# Reading a nanobody interface, one mutation at a time

The target is a pyridoxamine 5'-phosphate oxidase N-terminal domain-containing protein from Bacteria.

Target sequence: MFGLARSGVLATHGEHGFPHLVPIVFGVVDDDTIVTAVDHKPKTSSNLVRLKNIARNPLVSVLVNDYHEDWSTLWWARADGIATVTNQIEERLAASLVHRYEDYSNTPPVGPWITIRVERWSGWSADTARLHVREDPA

Starting nanobody, numbered sequentially along the chain: QVQLQESGGGLVQAGGSLRLSCAASGSISSAYQTTWYRQAPGKQREWVATMLDDDEAFYASSVEGRFTLSRDNAKNTVYLQMNSLKPEDTAVYYCNLVDYRNQYWGQGTQVTVSS

Predicted structure:
Amino acid sequence: MFGLARSGVLATHGEHGFPHLVPIVFGVVDDDTIVTAVDHKPKTSSNLVRLKNIARNPLVSVLVNDYHEDWSTLWWARADGIATVTNQIEERLAASLVHRYEDYSNTPPVGPWITIRVERWSGWSADTARLHVREDPA
Amino acid sequence: QVQLQESGGGLVQAGGSLRLSCAASGSISSAYQTTWYRQAPGKQREWVATMLDDDEAFYASSVEGRFTLSRDNAKNTVYLQMNSLKPEDTAVYYCNLVDYRNQYWGQGTQVTVSS
Repeated sequence: MFGLARSGVLATHGEHGFPHLVPIVFGVVDDDTIVTAVDHKPKTSSNLVRLKNIARNPLVSVLVNDYHEDWSTLWWARADGIATVTNQIEERLAASLVHRYEDYSNTPPVGPWITIRVERWSGWSADTARLHVREDPA
Repeated sequence: QVQLQESGGGLVQAGGSLRLSCAASGSISSAYQTTWYRQAPGKQREWVATMLDDDEAFYASSVEGRFTLSRDNAKNTVYLQMNSLKPEDTAVYYCNLVDYRNQYWGQGTQVTVSS
């Protein structure tokens, strides 16, 4: 269900105690890994808040949901995990993101890359038969 | 598989310098980050600095301009050069190494800055 979403929200720990939230697009690998990218290099200070937050505290969450006026079809899913920021990435991990989006297939992101090892999946749906929730990590 | 050993701590007077080392042994992924944390007695662990896989680095505001990360890939070692040390820098310094699958910690090295 998480992989059905085309966009999500990345939550990181803000420096002054506020949660920090940004929209992301992402790939999923091996049912335990989320990949996203930032188009700007981390050397510029003005738009790197999420990268500094992850460097300071790598515990992150990603929330996805799907809203429709038919509330019987509503759902959300969340991954809680540990993020790593790198400027290089394995091709297989990069492909999980790049091939999902036409703009990235045409002009791949240059990084830095954010890779999240998922520790816990959570979710809910109005039709609970459609949601696969893992209560117990492997 | 990967073991981290911190070294280079000790006692130094305020205004002095120390260089900490984090040496990794074993098999290391080519894409990883190395982070220094510190913990003073009675306080929560505090982030100090992080170095990415291509030598880009981020620093806590409390140490920026005074501390510098560097790497010697031939020795699989990341260094934390600490200049202009202050008594509030007194802590046990821990090295952490993370790739997308694994996380590793060292045992820590004590840094004590006397006034």

Every structure and every change in binding described here is computed by a model; none has been measured.

## Around Thr86, and out to Asp30 and Leu93

In the starting binder, Ala31 in CDR1 packs against the target's Thr86. Asp53 in CDR2 packs on Thr86 and Gln88, and its side chain hydrogen-bonds to the backbone of Asn87 and Gln88. What would two histidines do here, as p.Ala31His and p.Asp53His? Predicted binding is reduced, and the starting design remains the running best. The model cannot place either histidine reliably. Histidine is bulkier than alanine and lacks aspartate's full negative charge, so either change may contribute; the pair cannot be separated.

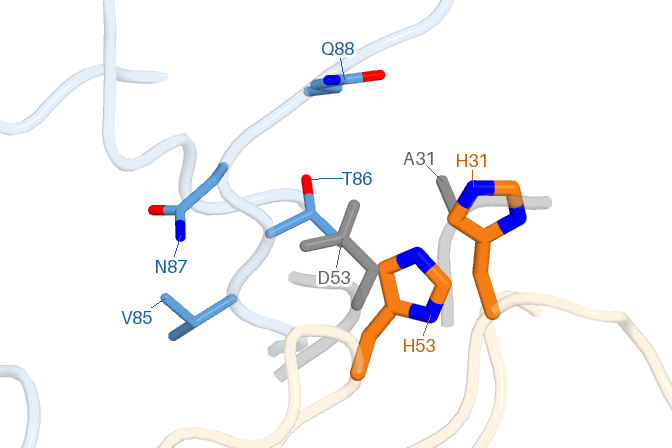
Close-up of p.Ala31His and p.Asp53His near the target's Thr86, Asn87 and Gln88, with old side chains gray, new ones orange and target residues blue. Each close-up shows one of several predicted models, with close polar atoms joined by dashes; the text goes by what most predictions agree on, which may be fewer bonds.

Arg101 in CDR3 forms a salt bridge with the target's Asp30 and Asp32, and its backbone hydrogen-bonds to Arg117. Thr35 in CDR1 only grazes Ala55. Can the binder accept p.Arg101Asp together with p.Thr35Ser? The pair is expected to hurt, so neither mutation is kept. No trustworthy placement emerges for the new side chains. A likely reason is charge: an aspartate would face two target aspartates where an arginine had paired with them. The serine's share remains unknown.

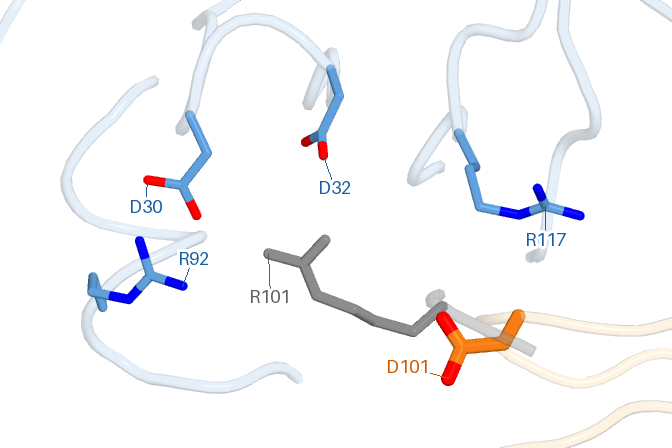
Close-up of p.Arg101Asp with the target's Asp30, Asp32 and Arg117.

Tyr100, also in CDR3, packs on the target's Leu93 and Thr115. Would a smaller, purely aliphatic side chain serve as well, in p.Tyr100Leu? The modelled interface deteriorates, and Tyr100 stays. Leucine's position is uncertain in the model, but it has no aromatic ring and offers less surface, which may be why the tyrosine is preferred here.

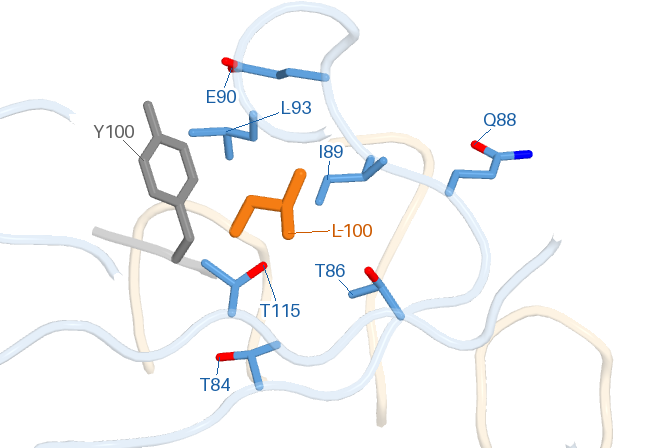
Close-up of p.Tyr100Leu with the target's Leu93 and Thr115.

## The strand from Thr84 to Thr86

Leu52 in CDR2 packs on the target's Val85. What follows from exchanging it for an aromatic residue, p.Leu52Phe? Predicted binding is improved, and Phe52 joins the running best. The new ring packs on Ala55 as well as Val85, and the binder's Phe58 gains contact with Leu48. There are costs: Asp53 loses its contacts with Gln88, and Val98 moves off Thr84. The larger nonpolar surface of phenylalanine probably outweighs them.

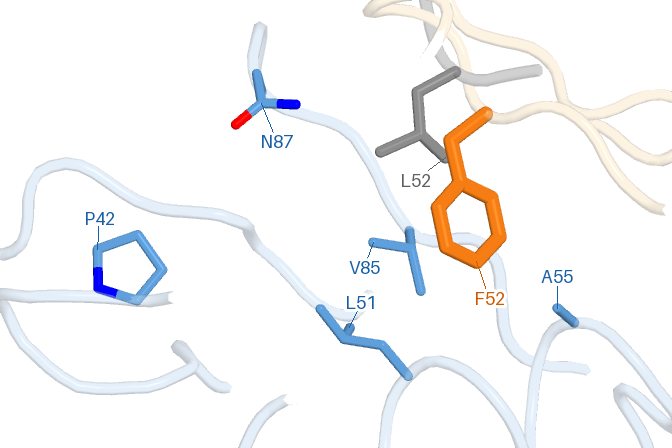
Close-up of p.Leu52Phe with the target's Ala55 and Val85.

Back in CDR1, Ala31 still packs on the target's Thr86. Could a larger nonpolar side chain do more there, as p.Ala31Ile? It is expected to hurt badly, and Ala31 is retained. The model gives no dependable view of the isoleucine. Its extra bulk may be hard to fit in this version of the binder, though the contacts do not establish that.

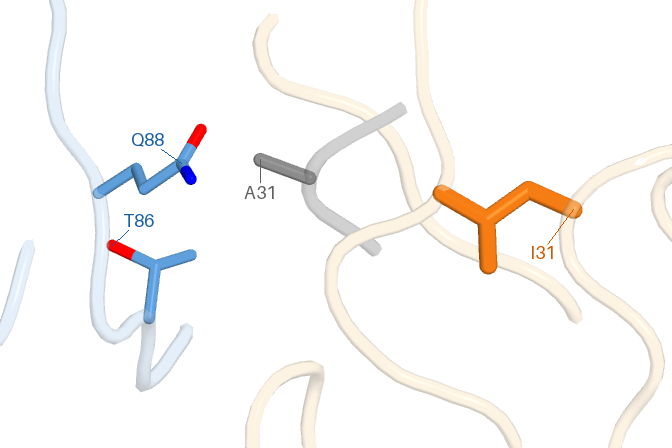
Close-up of p.Ala31Ile with the target's Thr86 and Gln88.

Asp99 in CDR3 hydrogen-bonds to the target's Thr84 through its backbone, not its side chain. Does the side chain matter, then, if p.Asp99Leu replaces it? Predicted binding is sharply reduced, and Asp99 stays. Leucine also has a backbone that could make such a bond, so the listed contact does not explain the drop. The loss of a charge may matter, but how is unclear.

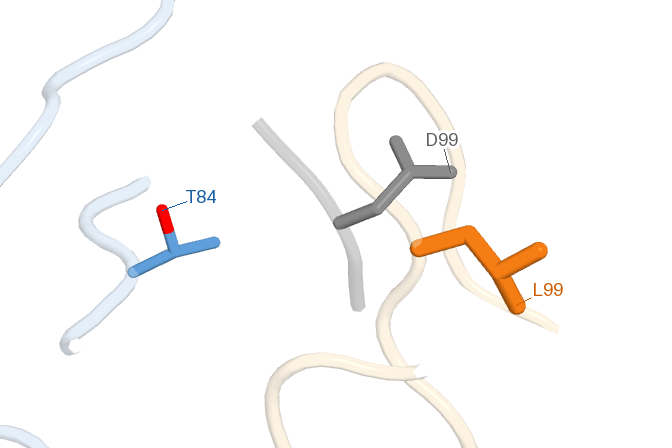
Close-up of p.Asp99Leu with the target's Thr84.

Gln33 in CDR1 packs on the target's Thr84, and its side chain hydrogen-bonds to the backbone of Val85. Asp54 in CDR2 packs on and hydrogen-bonds to Asn87. How would p.Gln33Arg and p.Asp54Ser fare together? The modelled interface deteriorates greatly, and both are dropped. Neither new residue settles into a pose the model trusts. Arginine brings length and charge, while serine is shorter than aspartate and may not reach Asn87; the two effects remain entangled.

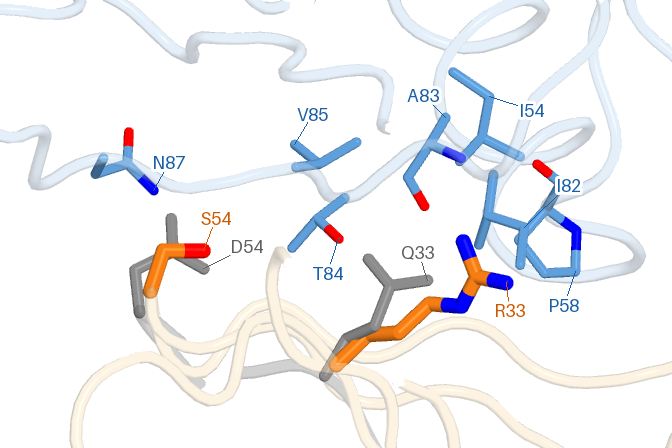
Close-up of p.Gln33Arg and p.Asp54Ser, laid onto the earlier design's pose, with the target's Thr84, Val85 and Asn87.

## The helix around Ala55, and Val85 again

Phe58 in CDR2 packs on the target's helix residues Leu48, Leu51, Lys52 and Ala55. Is a still larger aromatic ring an advantage, as in p.Phe58Trp? This mutation is expected to hurt severely, so Phe58 stays. The tryptophan cannot be positioned with confidence. Both residues are aromatic and largely nonpolar, so size is the likelier problem: the space that suits phenylalanine may not suit tryptophan.

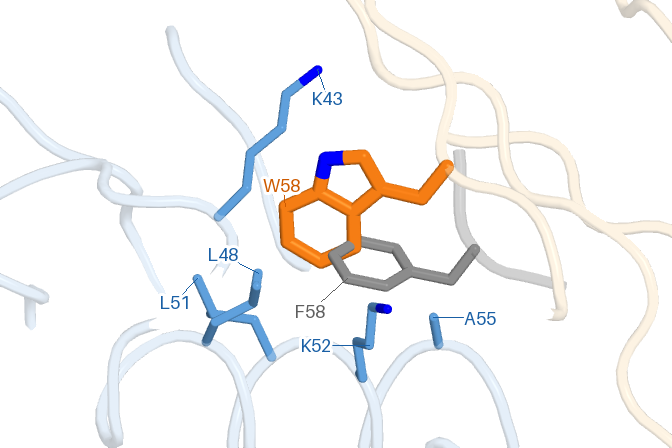
Close-up of p.Phe58Trp with the target's Leu48, Leu51, Lys52 and Ala55.

Now consider p.Gln33Val alongside p.Phe52Leu, which restores the original residue at position 52. Can valine replace a glutamine that bonds to the backbone of the target's Val85, while leucine replaces a ring packed on Ala55 and Val85? Predicted binding is much reduced, and the running best keeps Gln33 and Phe52. The model is unsure of both replacements. Valine cannot hydrogen-bond through its side chain, and leucine is smaller than phenylalanine, so each may cost something.

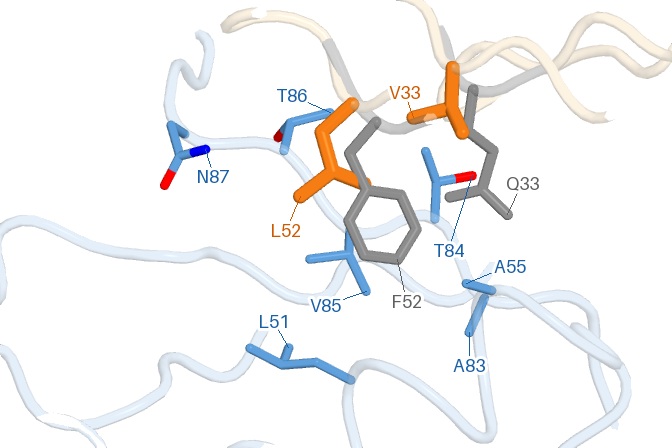
Close-up of p.Gln33Val and p.Phe52Leu with the target's Ala55, Thr84 and Val85.

## From Asn87 and Pro112 back to Ala55

Asp54 hydrogen-bonds to the target's Asn87. Is that polar contact worth more than an aromatic one, supplied by p.Asp54Phe? Predicted binding is improved by the phenylalanine, which is carried forward. Phe54 gives up the hydrogen bond but packs on Val85, Thr86, Asn87 and Pro112, while Phe58 loses its contact with Leu48. The broader nonpolar surface appears to repay the lost polar contact.

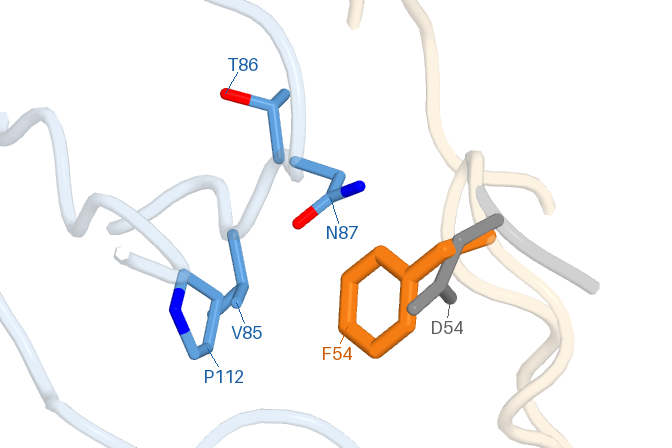
Close-up of p.Asp54Phe with the target's Val85, Thr86, Asn87 and Pro112.

Ala57 in CDR2 and Asn102 in CDR3 have no steady contact with the target. Can p.Ala57Thr and p.Asn102Gly matter at all? Together they are expected to help, and both enter the running best. Thr57 still makes no steady contact, and Gly102 merely grazes the target's Ile82. The larger changes lie elsewhere: Gln33 bonds to the backbone of Ala83, Tyr37 to that of Arg56, and Val98 packs on Pro58. Meanwhile Asp53 loses its bond to the Asn87 backbone, and Tyr100 leaves Thr115. The mutated residues' own contacts do not explain the gain, nor can it be assigned to one of them.

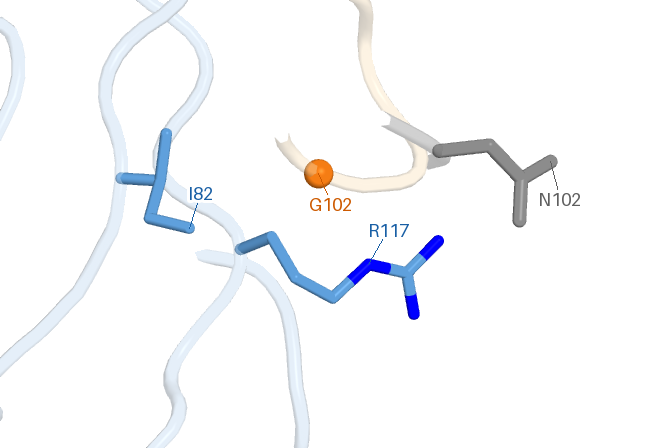
Close-up of p.Asn102Gly with the target's Ile82 and Arg117.

Thr50 in CDR2 packs on the target's Ala55 and hydrogen-bonds to its backbone through the side chain. What if p.Thr50Val keeps a similar size but removes the hydroxyl? The modelled interface deteriorates markedly, and Thr50 is kept. The valine has no reliable placement. Since the two side chains are close in size, the lost hydrogen-bonding group is the likely cause.

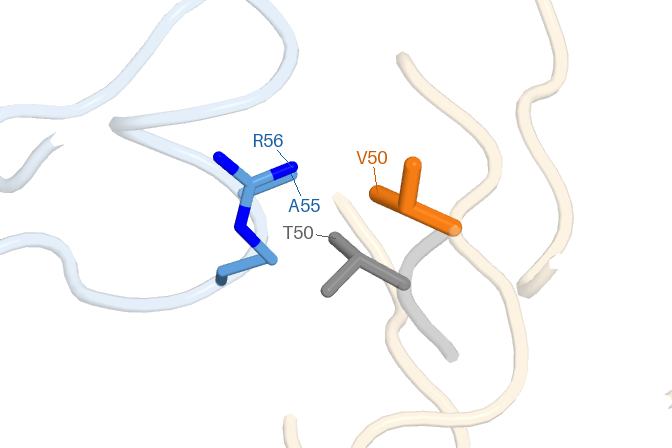
Close-up of p.Thr50Val with the target's Ala55 and Arg56.

How much do the aromatic rings of CDR2 contribute? One candidate combines p.Phe54Leu, p.Phe58Leu and p.Tyr59Phe. It is predicted to bind far less well, and all three original residues stay. Leu54 touches the target's Asn87 and Gln88 but loses Val85, Thr86 and Pro112. Leu58 keeps only Lys52, giving up Leu51 and Ala55, while residue 59 grazes Lys52 either way. Asp53 gains hydrogen bonds to Asn87, evidently without compensating. Reduced nonpolar contact is a plausible reason, though the three mutations are not separated.

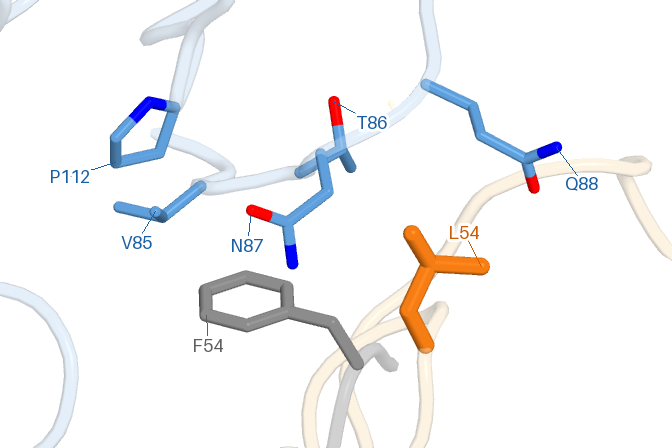
Close-up of p.Phe54Leu with the target's Val85, Asn87, Gln88 and Pro112.

## CDR3 near Ile82 and Arg117

Gly102 grazes the target's Ile82. Could a negative charge do better, with Arg117 nearby, as p.Gly102Asp? Predicted binding is reduced, and glycine remains. Asp102 does graze Arg117, and Ala31, Asp53 and Tyr100 all gain contacts, while Val98 loses Pro58. On paper that looks favorable, so the contacts do not account for the result.

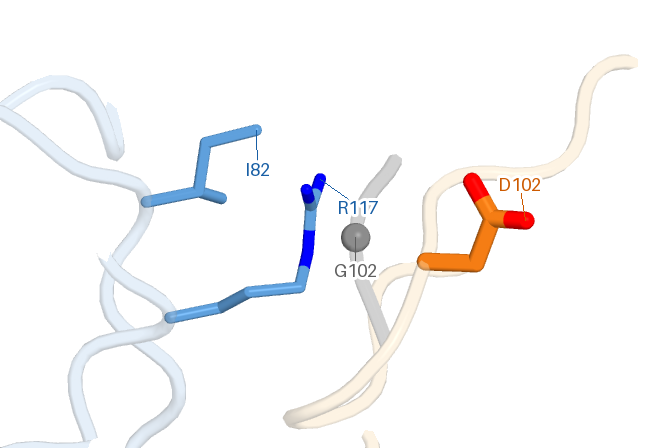
Close-up of p.Gly102Asp with the target's Ile82 and Arg117.

In the running best, Arg101 no longer holds its salt bridge to the target's Asp30 and Asp32; it only brushes Arg117. Is the arginine still needed, or will p.Arg101Ser do? Predicted binding is essentially unchanged, and the running best keeps its arginine. Serine brushes Arg117 too. Val98 gains Ile82 and Tyr100 gains Thr115, while Gln103 loses Ile82. With so little contact at position 101 beforehand, there was probably little to lose.

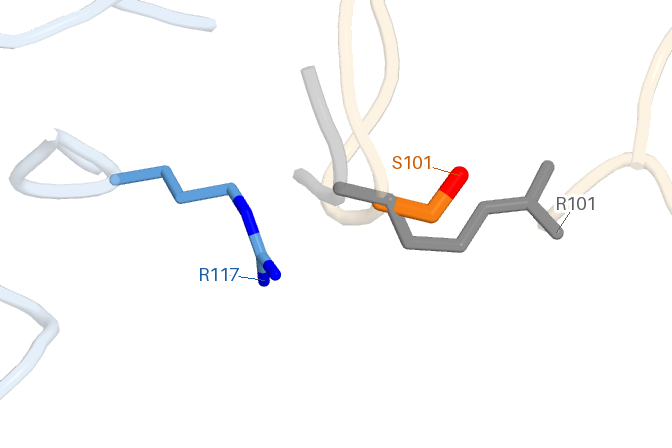
Close-up of p.Arg101Ser with the target's Arg117.

Another candidate joins p.Ala31Ile, p.Asp55Gly and p.Gln103Arg. Ala31 now only skims the target's Thr86, Asp55 in CDR2 has no steady contact, and Gln103 in CDR3 packs on Ile82. What does the trio do? The modelled interface improves, and all three mutations are carried forward. The binder shifts on the target. Arg103 packs on Pro58 and Ile82, and its side chain hydrogen-bonds to the backbone of Ala83; arginine's greater length may help it reach them. Tyr32 now packs on Thr84, Thr86 and Gln88, while Gln33 and Tyr37 lose their hydrogen bonds. Ile31 only skims Gln88, and Gly55 has no steady contact. The same isoleucine was unfavorable alone in an earlier background, so its effect may depend on context, and no single mutation can claim the gain.

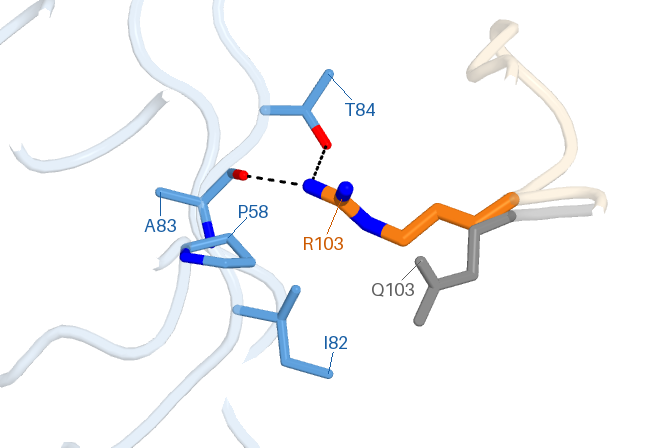
Close-up of p.Gln103Arg, with the old binder laid onto the new pose, near the target's Pro58, Ile82 and Ala83.

Val98 skims the target's Thr84, and Tyr100 now has no steady contact. Do p.Val98Leu and p.Tyr100Phe change anything? Predicted binding stays about the same, and neither is adopted. Both positions keep the same level of contact as before. Elsewhere, Ile31 and Tyr59 gain backbone hydrogen bonds to Gln88 and Lys52, and Glu64 forms a salt bridge with Lys52, but Arg103 loses Pro58 and its bond to Ala83. These gains and losses may roughly cancel.

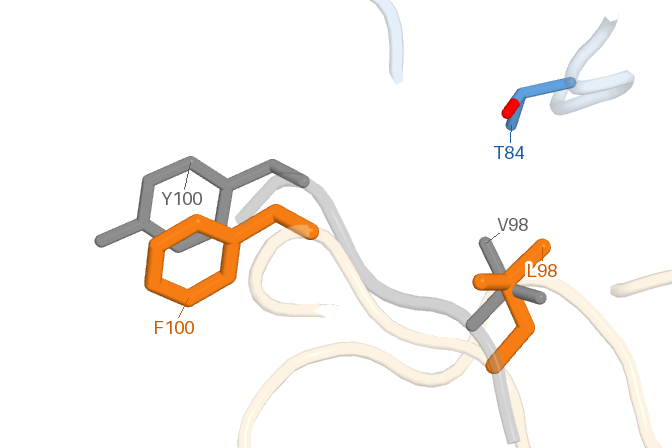
Close-up of p.Val98Leu and p.Tyr100Phe with the target's Thr84.

Can polar side chains take over at three positions at once, through p.Gln33Asn, p.Phe54Asn and p.Arg103Gln? Predicted binding falls steeply, and none is kept. Asn33 actually gains, bonding to the backbone of the target's Ala83 and Val85 and packing on Thr84. Asn54 bonds to Asn87 but loses Leu51, Val85 and Pro112; Gln103 keeps only Ile82. The binder shifts again, and Tyr32 loses all three of its partners. The added hydrogen bonds seem not to replace the lost packing, though the mutations cannot be judged singly.

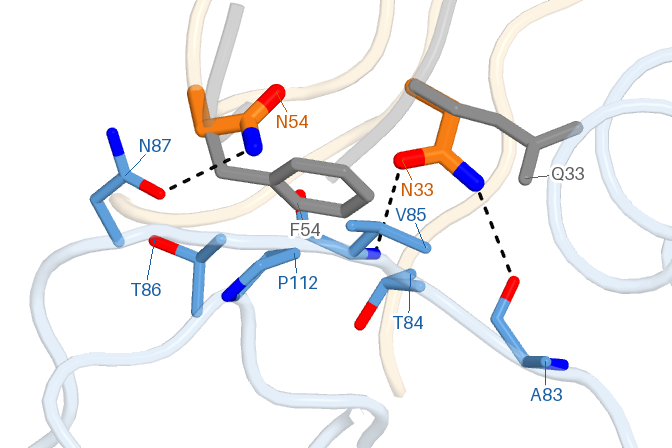
Close-up of p.Phe54Asn and p.Gln33Asn, with the old binder laid onto the new pose, near the target's Ala83, Val85, Asn87 and Pro112.

The overall best is therefore the candidate that brought in Ile31, Gly55 and Arg103, on top of Phe52, Phe54, Thr57 and Gly102. It is predicted to bind far better than the starting design.

Overall best sequence: QVQLQESGGGLVQAGGSLRLSCAASGSISSIYQTTWYRQAPGKQREWVATMFDFGETFYASSVEGRFTLSRDNAKNTVYLQMNSLKPEDTAVYYCNLVDYRGRYWGQGTQVTVSS

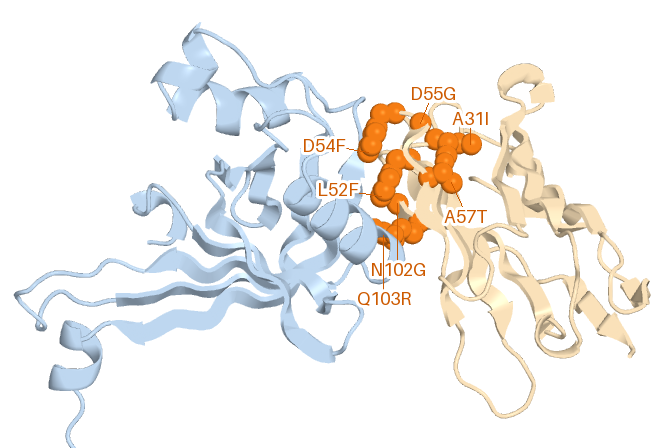
The whole final complex, with the target pale blue, the binder pale orange and the side chains that differ from the start shown as orange spheres.

## What this target wants from a binder

The predictions favor an aromatic core in CDR2. Phenylalanine at 52 and at 54 each helped as a single mutation, covering the target's Ala55 and Val85, and Val85, Asn87 and Pro112. Smaller or polar replacements at these positions fared worse, though always in combinations. Position 58 also favors phenylalanine, against Leu48, Leu51 and Lys52: tryptophan alone was unfavorable, as was a set containing leucine.

Around this core, polar groups appear to matter. Thr50 should keep its hydroxyl near Ala55. Asp53 bonds to Thr86, Gln88 and the Asn87 backbone, and the pair that replaced it with histidine was unfavorable. Trp47, against the helix, and Glu56, paired with Lys43, look useful in the model but were never varied.

In CDR3, a long, positively charged arginine at 103 is a reasonable choice beside Pro58, Ile82 and Ala83, although it was only tested in company. Glycine is favored over aspartate at 102, and Asp99 is best left alone, for reasons the contacts do not show. Positions 98, 100 and 101 tolerated modest changes in the later designs, but leucine at 100 was unfavorable at the start, as was the pair containing aspartate at 101.

What to avoid, then, is shrinking the CDR2 rings, enlarging Phe58, or trading nonpolar cover for a few extra hydrogen bonds. In CDR1, arginine, valine and asparagine at 33 all appeared in unfavorable combinations, and isoleucine at 31 should be judged only in its full context.